# A nanobody against the N-terminal cyclin domain of Cig2

The target was the N-terminal cyclin domain of the G2/mitotic-specific cyclin Cig2 from Schizosaccharomyces pombe: EIFEYIRKLDLKCLPNPKYMDQQKELTWKMREILNEWLVEIHSNFCLMPETLYLAVNIIDRFLSRRSCSLSKFQLTGITALLIASKYEEVMCPSIQNFVYMTDGAFTVEDVCVAERYMLNVLNFDLS

The starting binder was a 123-residue nanobody (VHH): QVQLVETGGGLVQPGGSLRLSCTASGFTFRLYLMNWVRQAPGKGLEWLSGIRSRGNTTYYVDSVKGRFTISRDNAKNTLYLQMNSLQPDDTAVYFCARAWFLVYPGIEALDYWGQGTQVTVSS

This is the structural model for those sequences.
């Protein structure tokens, strides 16, 4: 499973394994649903496996540091995949393609704002 | 405070039709995927149908395809379920529910539920 594989990845980037206890609105089941959606997008965009792994790590590190409302959870997920794509991909899909996958729930500006916020929270440490 | 209020349930004979309504308040209705779920007496919850925020994409469980039609009116903050060719095994409490996951339907993606409306199909 993806969670088992992630636990074997880079120990310097290991997220807080109990971060969901700090989250008022989120559950591990909701996290699983988000992952399934990200896997689908990753497949549709033909992204590298490294990109998905980085995106999952970004989400977990972010949620270890900040509370996330349920209304922003999907935005957090798609924004993490965009960030990971910019870091890992030679040819990153456009931000409009990522926004399209949200079926009108979020705008390009929403994703841009979330990207800046999330990178700030992570202190730009993606390696 | 999110509020979902279902109306339109009642008693109907087999083969009959009903139209359920769900009036939403306390959130921006037009941004959310909305769902219908039912619970027959002594049974678990059964997801029936979902409709994306703009109304262009709809989803149905196989058992109701062709008989039930989900729709929405975003100007009135109202979700509908048109139920035709009703049979006794359609007897259930019908719930309107909002999805936190805005692009795919499913019972695990539902965060707020109405109180339900009773539909009874019997001769």
């Amino acid at each position: 499973e993806i969670f088992e594989y992630i636990r074997k990845l880079d120990l310097k980037c290991l997220p807080n394994p109990k971060y969901m206890d700090q989250q008022k609105e989120l559950t591990w089941k909701m996290r699983e649903i988000l992952n399934e959606w990200l896997v689908e997008i990753h497949s549709n965009f033909c992204l590298m496996p490294e990109t998905l792994y980085l995106a999952v790590n970004i989400i977990d590190r972010f949620l270890s540091r900040r509370s996330c409302s349920l209304s922003k959870f999907q935005l957090t997920g798609i924004t993490a995949l965009l960030i990971a794509s910019k870091y890992e991909e030679v040819m990153c899909p456009s931000i409009q393609n990522f926004v399209y996958m949200t079926d009108g729930a979020f705008t390009v500006e929403d994703v841009c704002v979330a990207e800046r916020y999330m990178l700030n929270v992570l202190n730009f440490d993606l390696s | 405070q999110v509020q979902l209020v279902e109306t339109g349930g009642g008693l109907v004979q087999p083969g009959g039709s009903l139209r359920l309504s769900c009036t939403a308040s306390g959130f921006t209705f037009r941004l959310y995927l909305m769902n219908w779920v039912r619970q027959a007496p002594g049974k678990g919850l059964e997801w029936l149908s979902g409709i994306r925020s703009r109304g262009n994409t709809t989803y149905y469980v196989d058992s109701v395809k062709g008989r039930f039609t989900i729709s929405r009116d975003n100007a009135k903050n109202t979700l509908y379920l048109q139920m035709n060719s009703l049979q006794p095994d359609d007897t259930a409490v019908y719930f309107c529910a909002r999805a936190w996951f805005l692009v795919y339907p499913g019972i695990e993606a539902l965060d707020y539920w109405g109180q339900g409306t009773q539909v009874t199909v019997s001769s």

The target site comprised helical residues K29, M30, I33, L34, E36, W37, L70, S71, F73, Q74, M101 and T102, together with loop residues D103, G104 and A105. Numbering is sequential along each chain and follows no antibody scheme.

All structures and effects on binding were computed estimates, not measurements. Each variant carried mutations in the binder and was compared with the reference, the best design up to that point.

## The binder's CDR loops

Variant 1 combined S53R in CDR2 with F101M, E108W and D111W in CDR3. The starting design had no reliable placement on the target, so the old residues had no assignable contacts. Of the two, the variant was the weaker predicted binder. It could not be placed either, leaving the cause unclear.

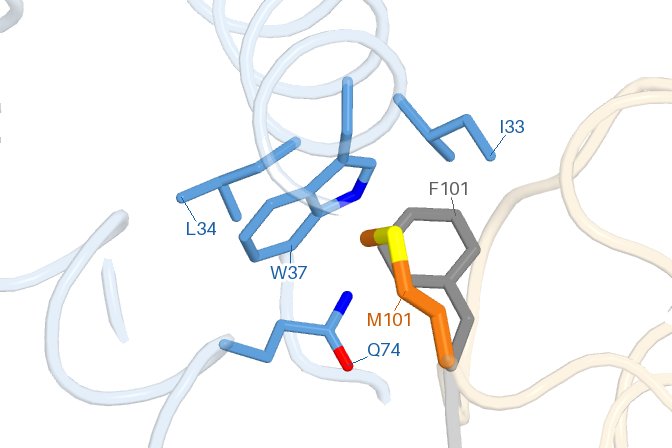
F101M near target I33, L34, W37 and Q74, with the old side chain gray, the new one orange and target residues blue. Only one of the repeated predictions is pictured each time, with dashes for its possible hydrogen bonds; a bond that most other predictions lack is treated as absent in the text.

Variant 2 carried R54S in CDR2, again at a position with undefined contacts. It was expected to bind on par with the reference. Removing this positive charge did not settle the binding mode, and the starting design was retained.

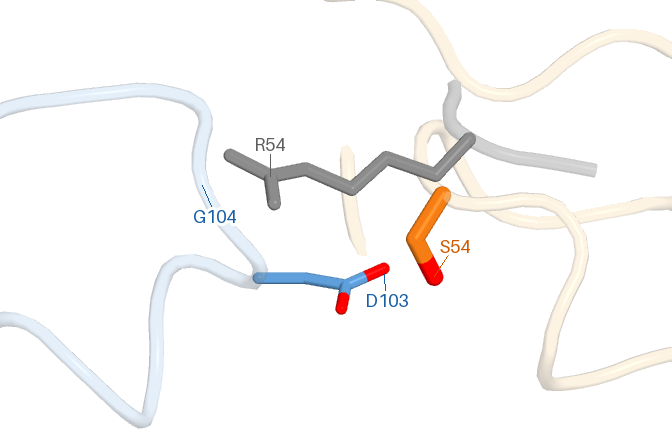
R54S with target D103 and G104.

Variant 3 joined L31S and L33A in CDR1 to S53P and R54S in CDR2, all without known partners beforehand. Predicted affinity rose greatly, and this became the reference. The binder now had a defined position: its S31 grazed target G104 and A105, its P53 grazed target D103, and its A33 and S54 made no lasting contact. Smaller side chains may have relieved crowding, and proline may have stiffened CDR2, but no single mutation could be credited.

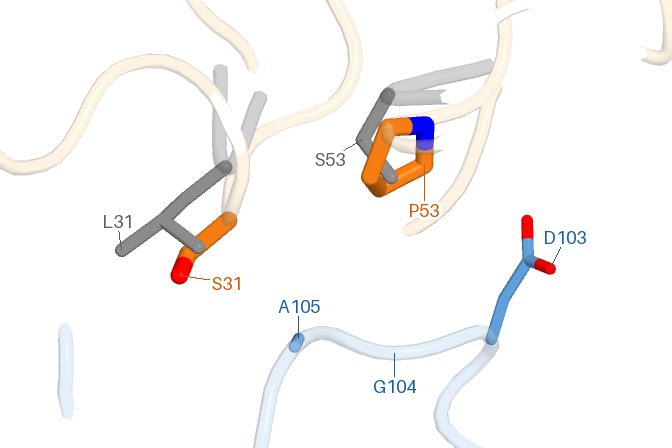
S53P and L31S with target D103, G104 and A105.

Variant 4 introduced I107L at a CDR3 residue with no persistent target contact. In the prediction it probably bound worse, and it was set aside. The leucine also stayed off the target, while binder L102 gained packing against target D103 and binder W100 lost target I33. Trading away a hydrophobic contact may have been unfavorable.

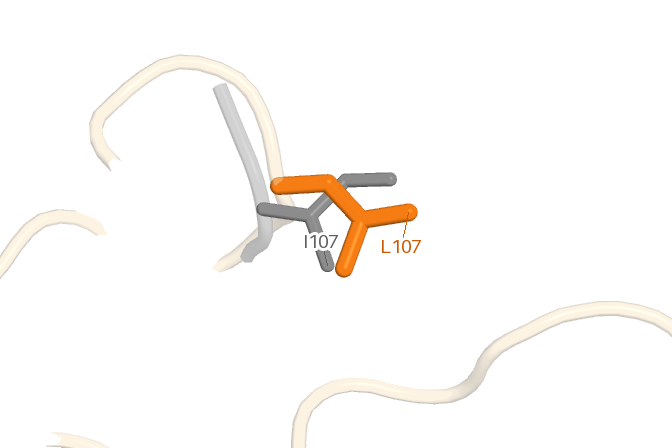
I107L, with no target residue close enough to draw.

Variant 5 combined S31L, W100G, F101I and A109G. In the reference, binder W100 lay against target M30, I33, L70 and F73, and binder F101 against target I33, W37 and Q74. Binder S31 brushed target G104 and A105, and binder A109 brushed target I33. The mutations pushed predicted binding sharply downward. No reliable placement remained, plausibly because two aromatic rings had left a hydrophobic surface, although the four effects could not be separated.

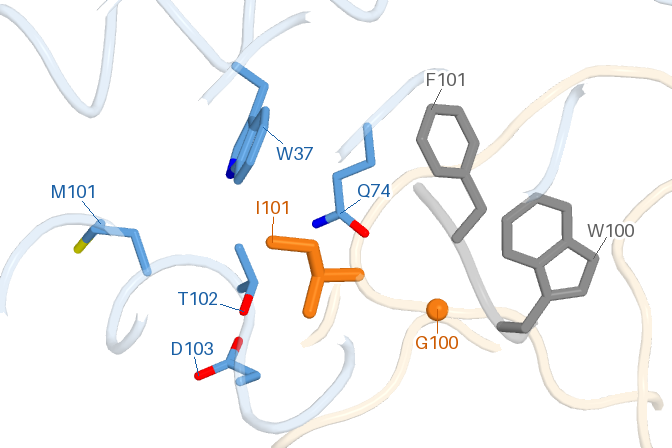
F101I and W100G, with the old binder laid onto the new pose, beside target W37, Q74, M101, T102 and D103.

## Around the target's D103 loop

Variant 6 carried S31N, replacing the serine that lightly touched target G104 and A105. It was modelled as neither a stronger nor a weaker binder, and serine stayed. Asparagine made the same light contacts, suggesting room for another compact polar residue.

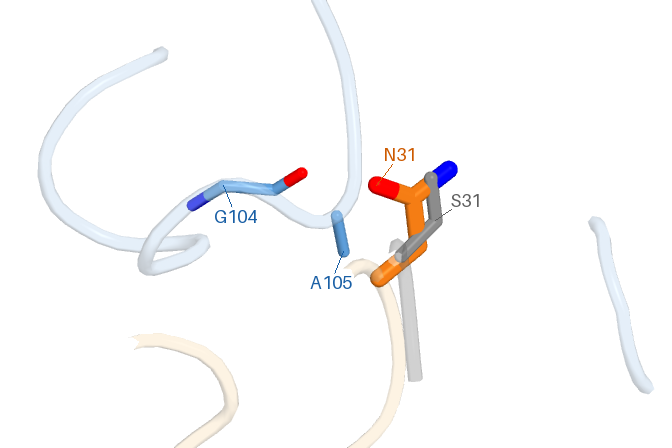
S31N with target G104 and A105.

Variant 7 carried R52G, removing a CDR2 arginine that packed against target D103 and formed a salt bridge with it. It was expected to bind more strongly and became the reference. Glycine only grazed target D103, but binder S54 gained a hydrogen bond to that residue. Removing the long side chain may have let CDR2 settle against the loop. An exposed salt bridge can contribute little once the costs of shedding water and immobilizing a side chain are paid.

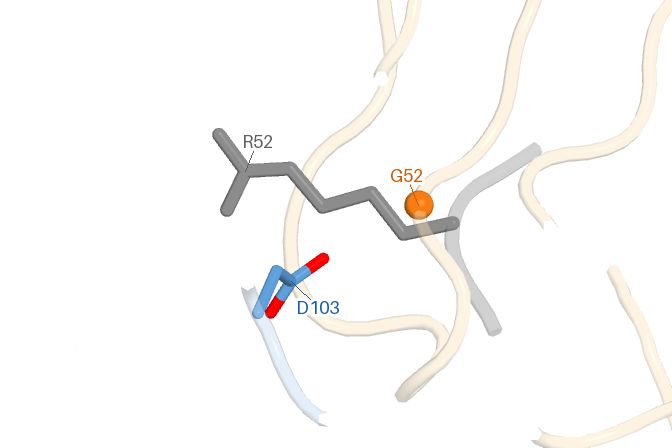
R52G with target D103.

Variant 8 introduced T58I at a CDR2 position without regular target contact. Computed affinity held steady, and threonine was kept. Isoleucine found no partner either, which probably explained the indifference, although binder L102 gained contact with target Q74.

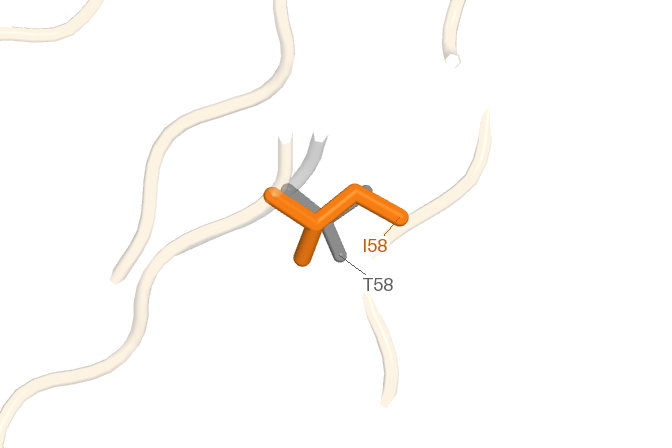
T58I, with no target residue close enough to draw.

Variant 9 combined S31I, P53F, W100L and Y104I. Binder S31 had skimmed target G104 and A105, and binder P53 had rested on target D103. Binder W100 had covered target M30, I33, L70 and F73, while binder Y104 had packed against target I33 and hydrogen-bonded to target E36. The variant was predicted to bind far worse. It had no dependable pose. Added bulk at the loop and lost aromatic surface at the helices could both have contributed.

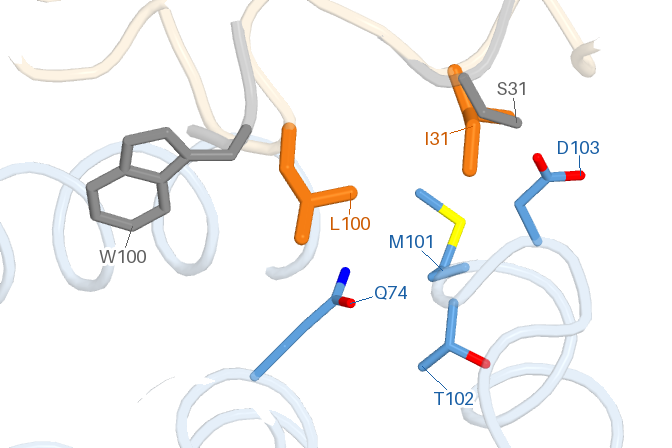
W100L and S31I, with the old binder laid onto the new pose, beside target Q74, M101, T102 and D103.

Variant 10 made the single mutation S31M at the light contact with target G104 and A105. This moved predicted binding downward. Methionine brushed only target A105, while binder S54 gained packing against target D103 and binder Y104 against target E36. Since asparagine had been tolerated, a long nonpolar chain seemed a poor match for this edge.

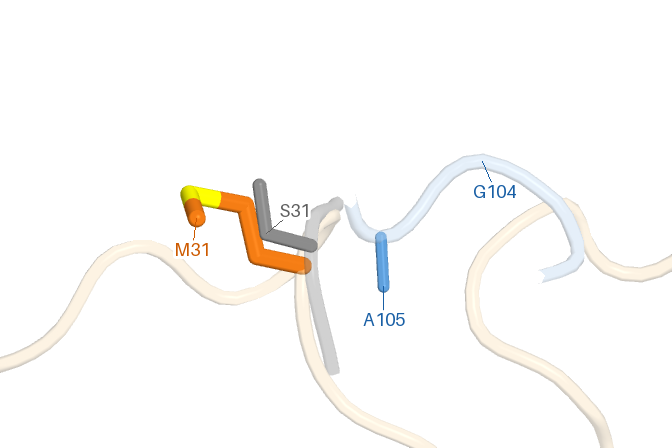
S31M with target G104 and A105.

## The target's helical face and its surroundings

Variant 11 carried F101W, enlarging the ring that lay against target I33, W37 and Q74. It was by far the weaker predicted binder. Tryptophan kept those partners and added target L34 and F73. Binder L102 also reached target Q74, and binder E108 formed a salt bridge with target K29, but binder W100 lost target I33. The larger ring may have disturbed its neighbor's fit, so that more contacts did not mean better packing.

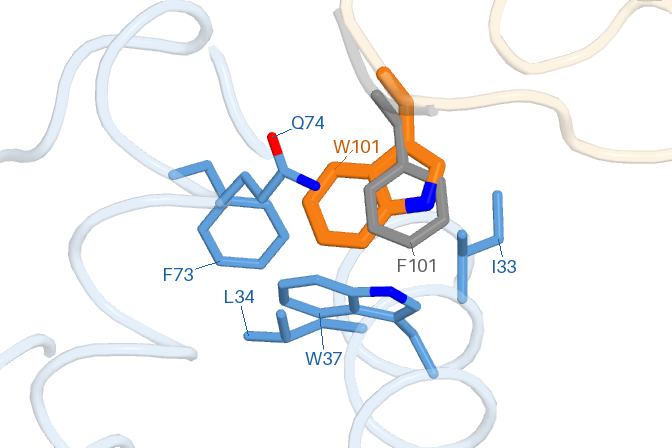
F101W with target I33, L34, W37, F73 and Q74.

Variant 12 carried W100V, shrinking the side chain that spanned target M30, I33, L70 and F73. Weaker binding was expected of it. Valine reached only target L70 and S71, and the pose shifted. Binder P53 gained target G104, and binder S54 packed against target D103 and hydrogen-bonded to its backbone. However, binder F101, Y104 and E108 lost target W37, I33 and K29, respectively. The tryptophan thus appeared to hold much of CDR3 against the helices.

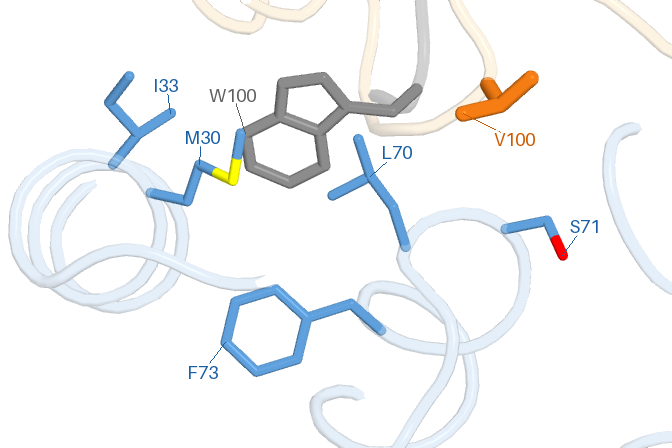
W100V with target M30, I33, L70, S71 and F73.

Variant 13 introduced R30S in CDR1, where arginine had only grazed target G104. Predicted affinity was essentially unchanged, and arginine stayed. Serine made the same marginal contact, suggesting that neither length nor charge mattered much here.

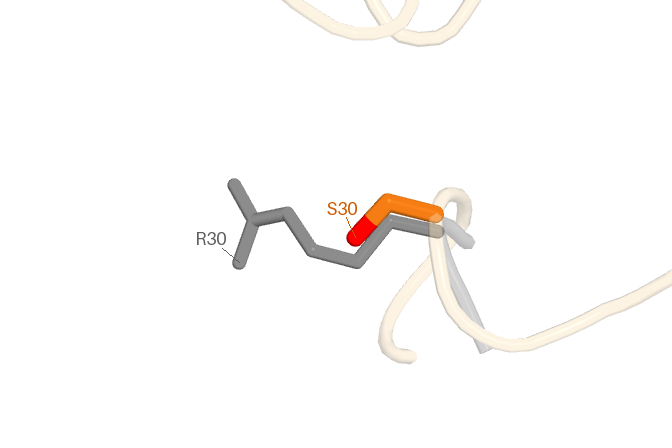
R30S, with no target residue close enough to draw.

Variant 14 repeated I107L, now in a reference containing R52G, where the isoleucine still lacked a stable target contact. It was predicted to bind slightly better and became the reference. Leucine made no stable contact either, so the contacts did not explain the gain. Given the probable loss in variant 4, the effect may have depended on context or reflected uncertainty in the prediction.

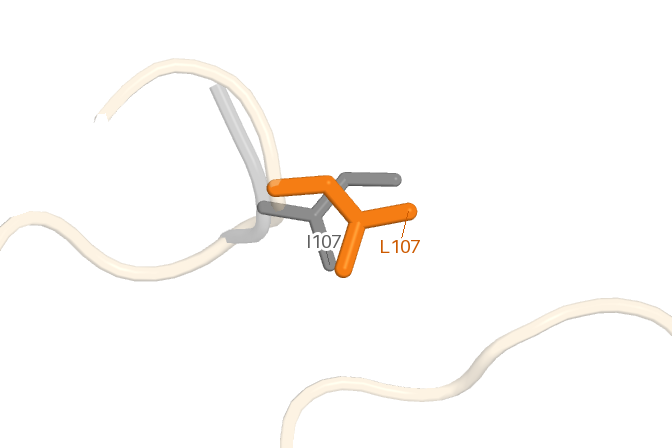
I107L, with no target residue within drawing range.

Variant 15 carried Y104K, replacing a tyrosine that rested on target I33. The mutation drove computed binding steeply downward. Lysine formed a salt bridge with target E36 instead. Binder W100 and F101 gained target L34 and binder L102 gained target D103, while binder S31 lost its packing against target A105. The charge pair apparently could not replace an aromatic ring over a hydrophobic side chain.

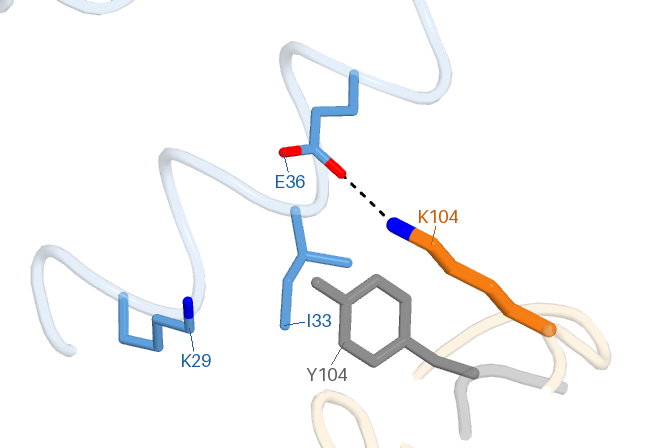
Y104K with target K29, I33 and E36.

## CDR1 and CDR3 at the interface

Variant 16 carried Y32D in CDR1, where tyrosine had lightly touched target S71. It was a weaker predicted binder than the reference. Aspartate held no target contact, and binder S31 lost its packing against target A105. The ring may have helped to position CDR1.

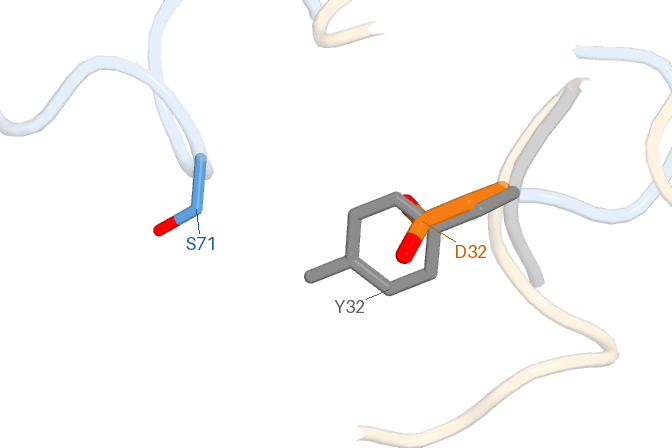
Y32D with target S71.

Variant 17 combined A99S, W100P, F101L and Y104K. Binder A99 had no regular partner, whereas the three aromatics all met target I33 and together covered target M30, W37, L70, F73 and Q74. The variant was expected to bind far more weakly. It could not be placed reliably, consistent with loss of the aromatic cluster. Y104K had been damaging alone, but the shares of the other mutations were unknown.

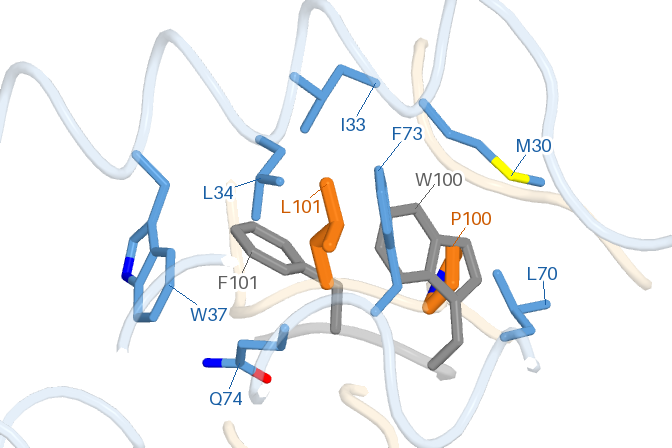
F101L and W100P with target M30, I33, L34, W37, L70, F73 and Q74.

Variant 18 repeated S31M in the reference containing I107L, where the serine packed against target A105. Modelled affinity fell. Methionine reached both target A105 and F106, so a shortage of contacts was not the explanation. Confining a long, flexible side chain may have cost more than the packing returned.

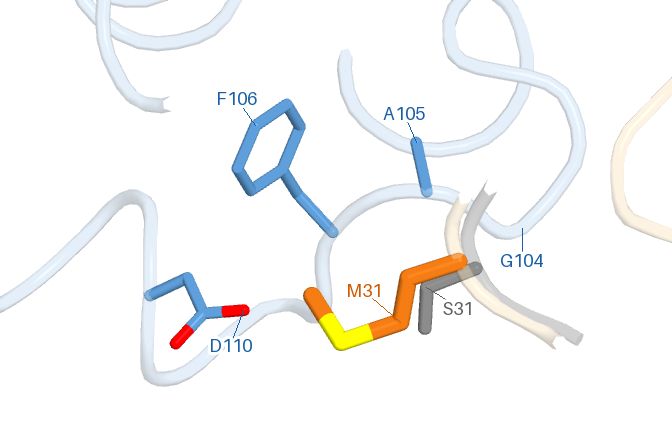
S31M with target G104, A105, F106 and D110.

Variant 19 carried Y32L, replacing the tyrosine that brushed target S71. It was predicted to bind worse. Leucine made no lasting contact, and binder S31 again lost its packing against target A105. Elsewhere, binder T57 gained a hydrogen bond to target D103, binder Y104 packed against target E36, and binder E108 formed a salt bridge with target K29. With both charged and aliphatic replacements disfavored, the tyrosine's shape seemed important.

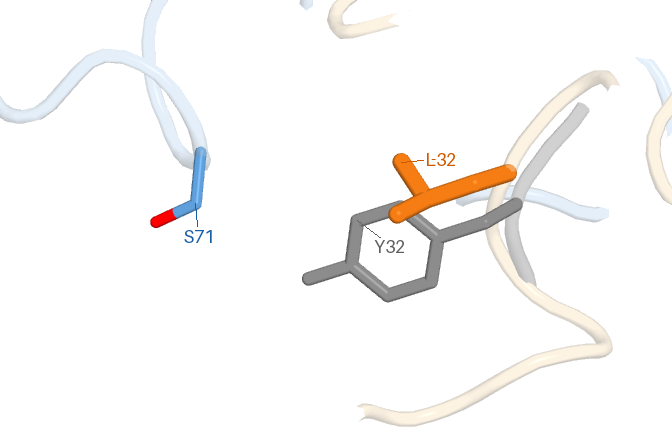
Y32L with target S71.

## The whole interface

The best design was variant 14, carrying L31S, L33A, R52G, S53P, R54S and I107L. It was predicted to bind far better than the start, and its interface was modelled with moderate confidence.

Its sequence was: QVQLVETGGGLVQPGGSLRLSCTASGFTFRSYAMNWVRQAPGKGLEWLSGIGPSGNTTYYVDSVKGRFTISRDNAKNTLYLQMNSLQPDDTAVYFCARAWFLVYPGLEALDYWGQGTQVTVSS

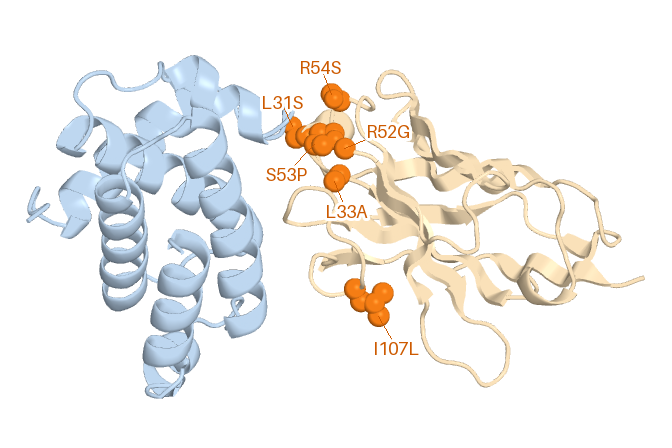
The whole final complex, with the target pale blue, the binder pale orange and side chains that differ from the start as orange spheres.

The predictions favored an aromatic CDR3 over the target's helices. Binder W100 covered target M30, I33, L70 and F73, binder F101 fitted against target I33, W37 and Q74, and binder Y104 also met target I33. Binder L102 added packing against target W37 and T102, and binder E108 against target K29.

At the target loop, the predictions favored compact residues: a small polar side chain at binder position 31 beside target A105, binder P53 against target D103 and A105, and glycine at binder position 52, with binder S54 hydrogen-bonding to target D103. Tyrosine was preferred at binder position 32 despite its slight contact. The binder changes to avoid were lengthening position 31 to methionine, removing the ring at 32, shrinking W100, enlarging F101 and exchanging Y104 for lysine, even where they created new contacts.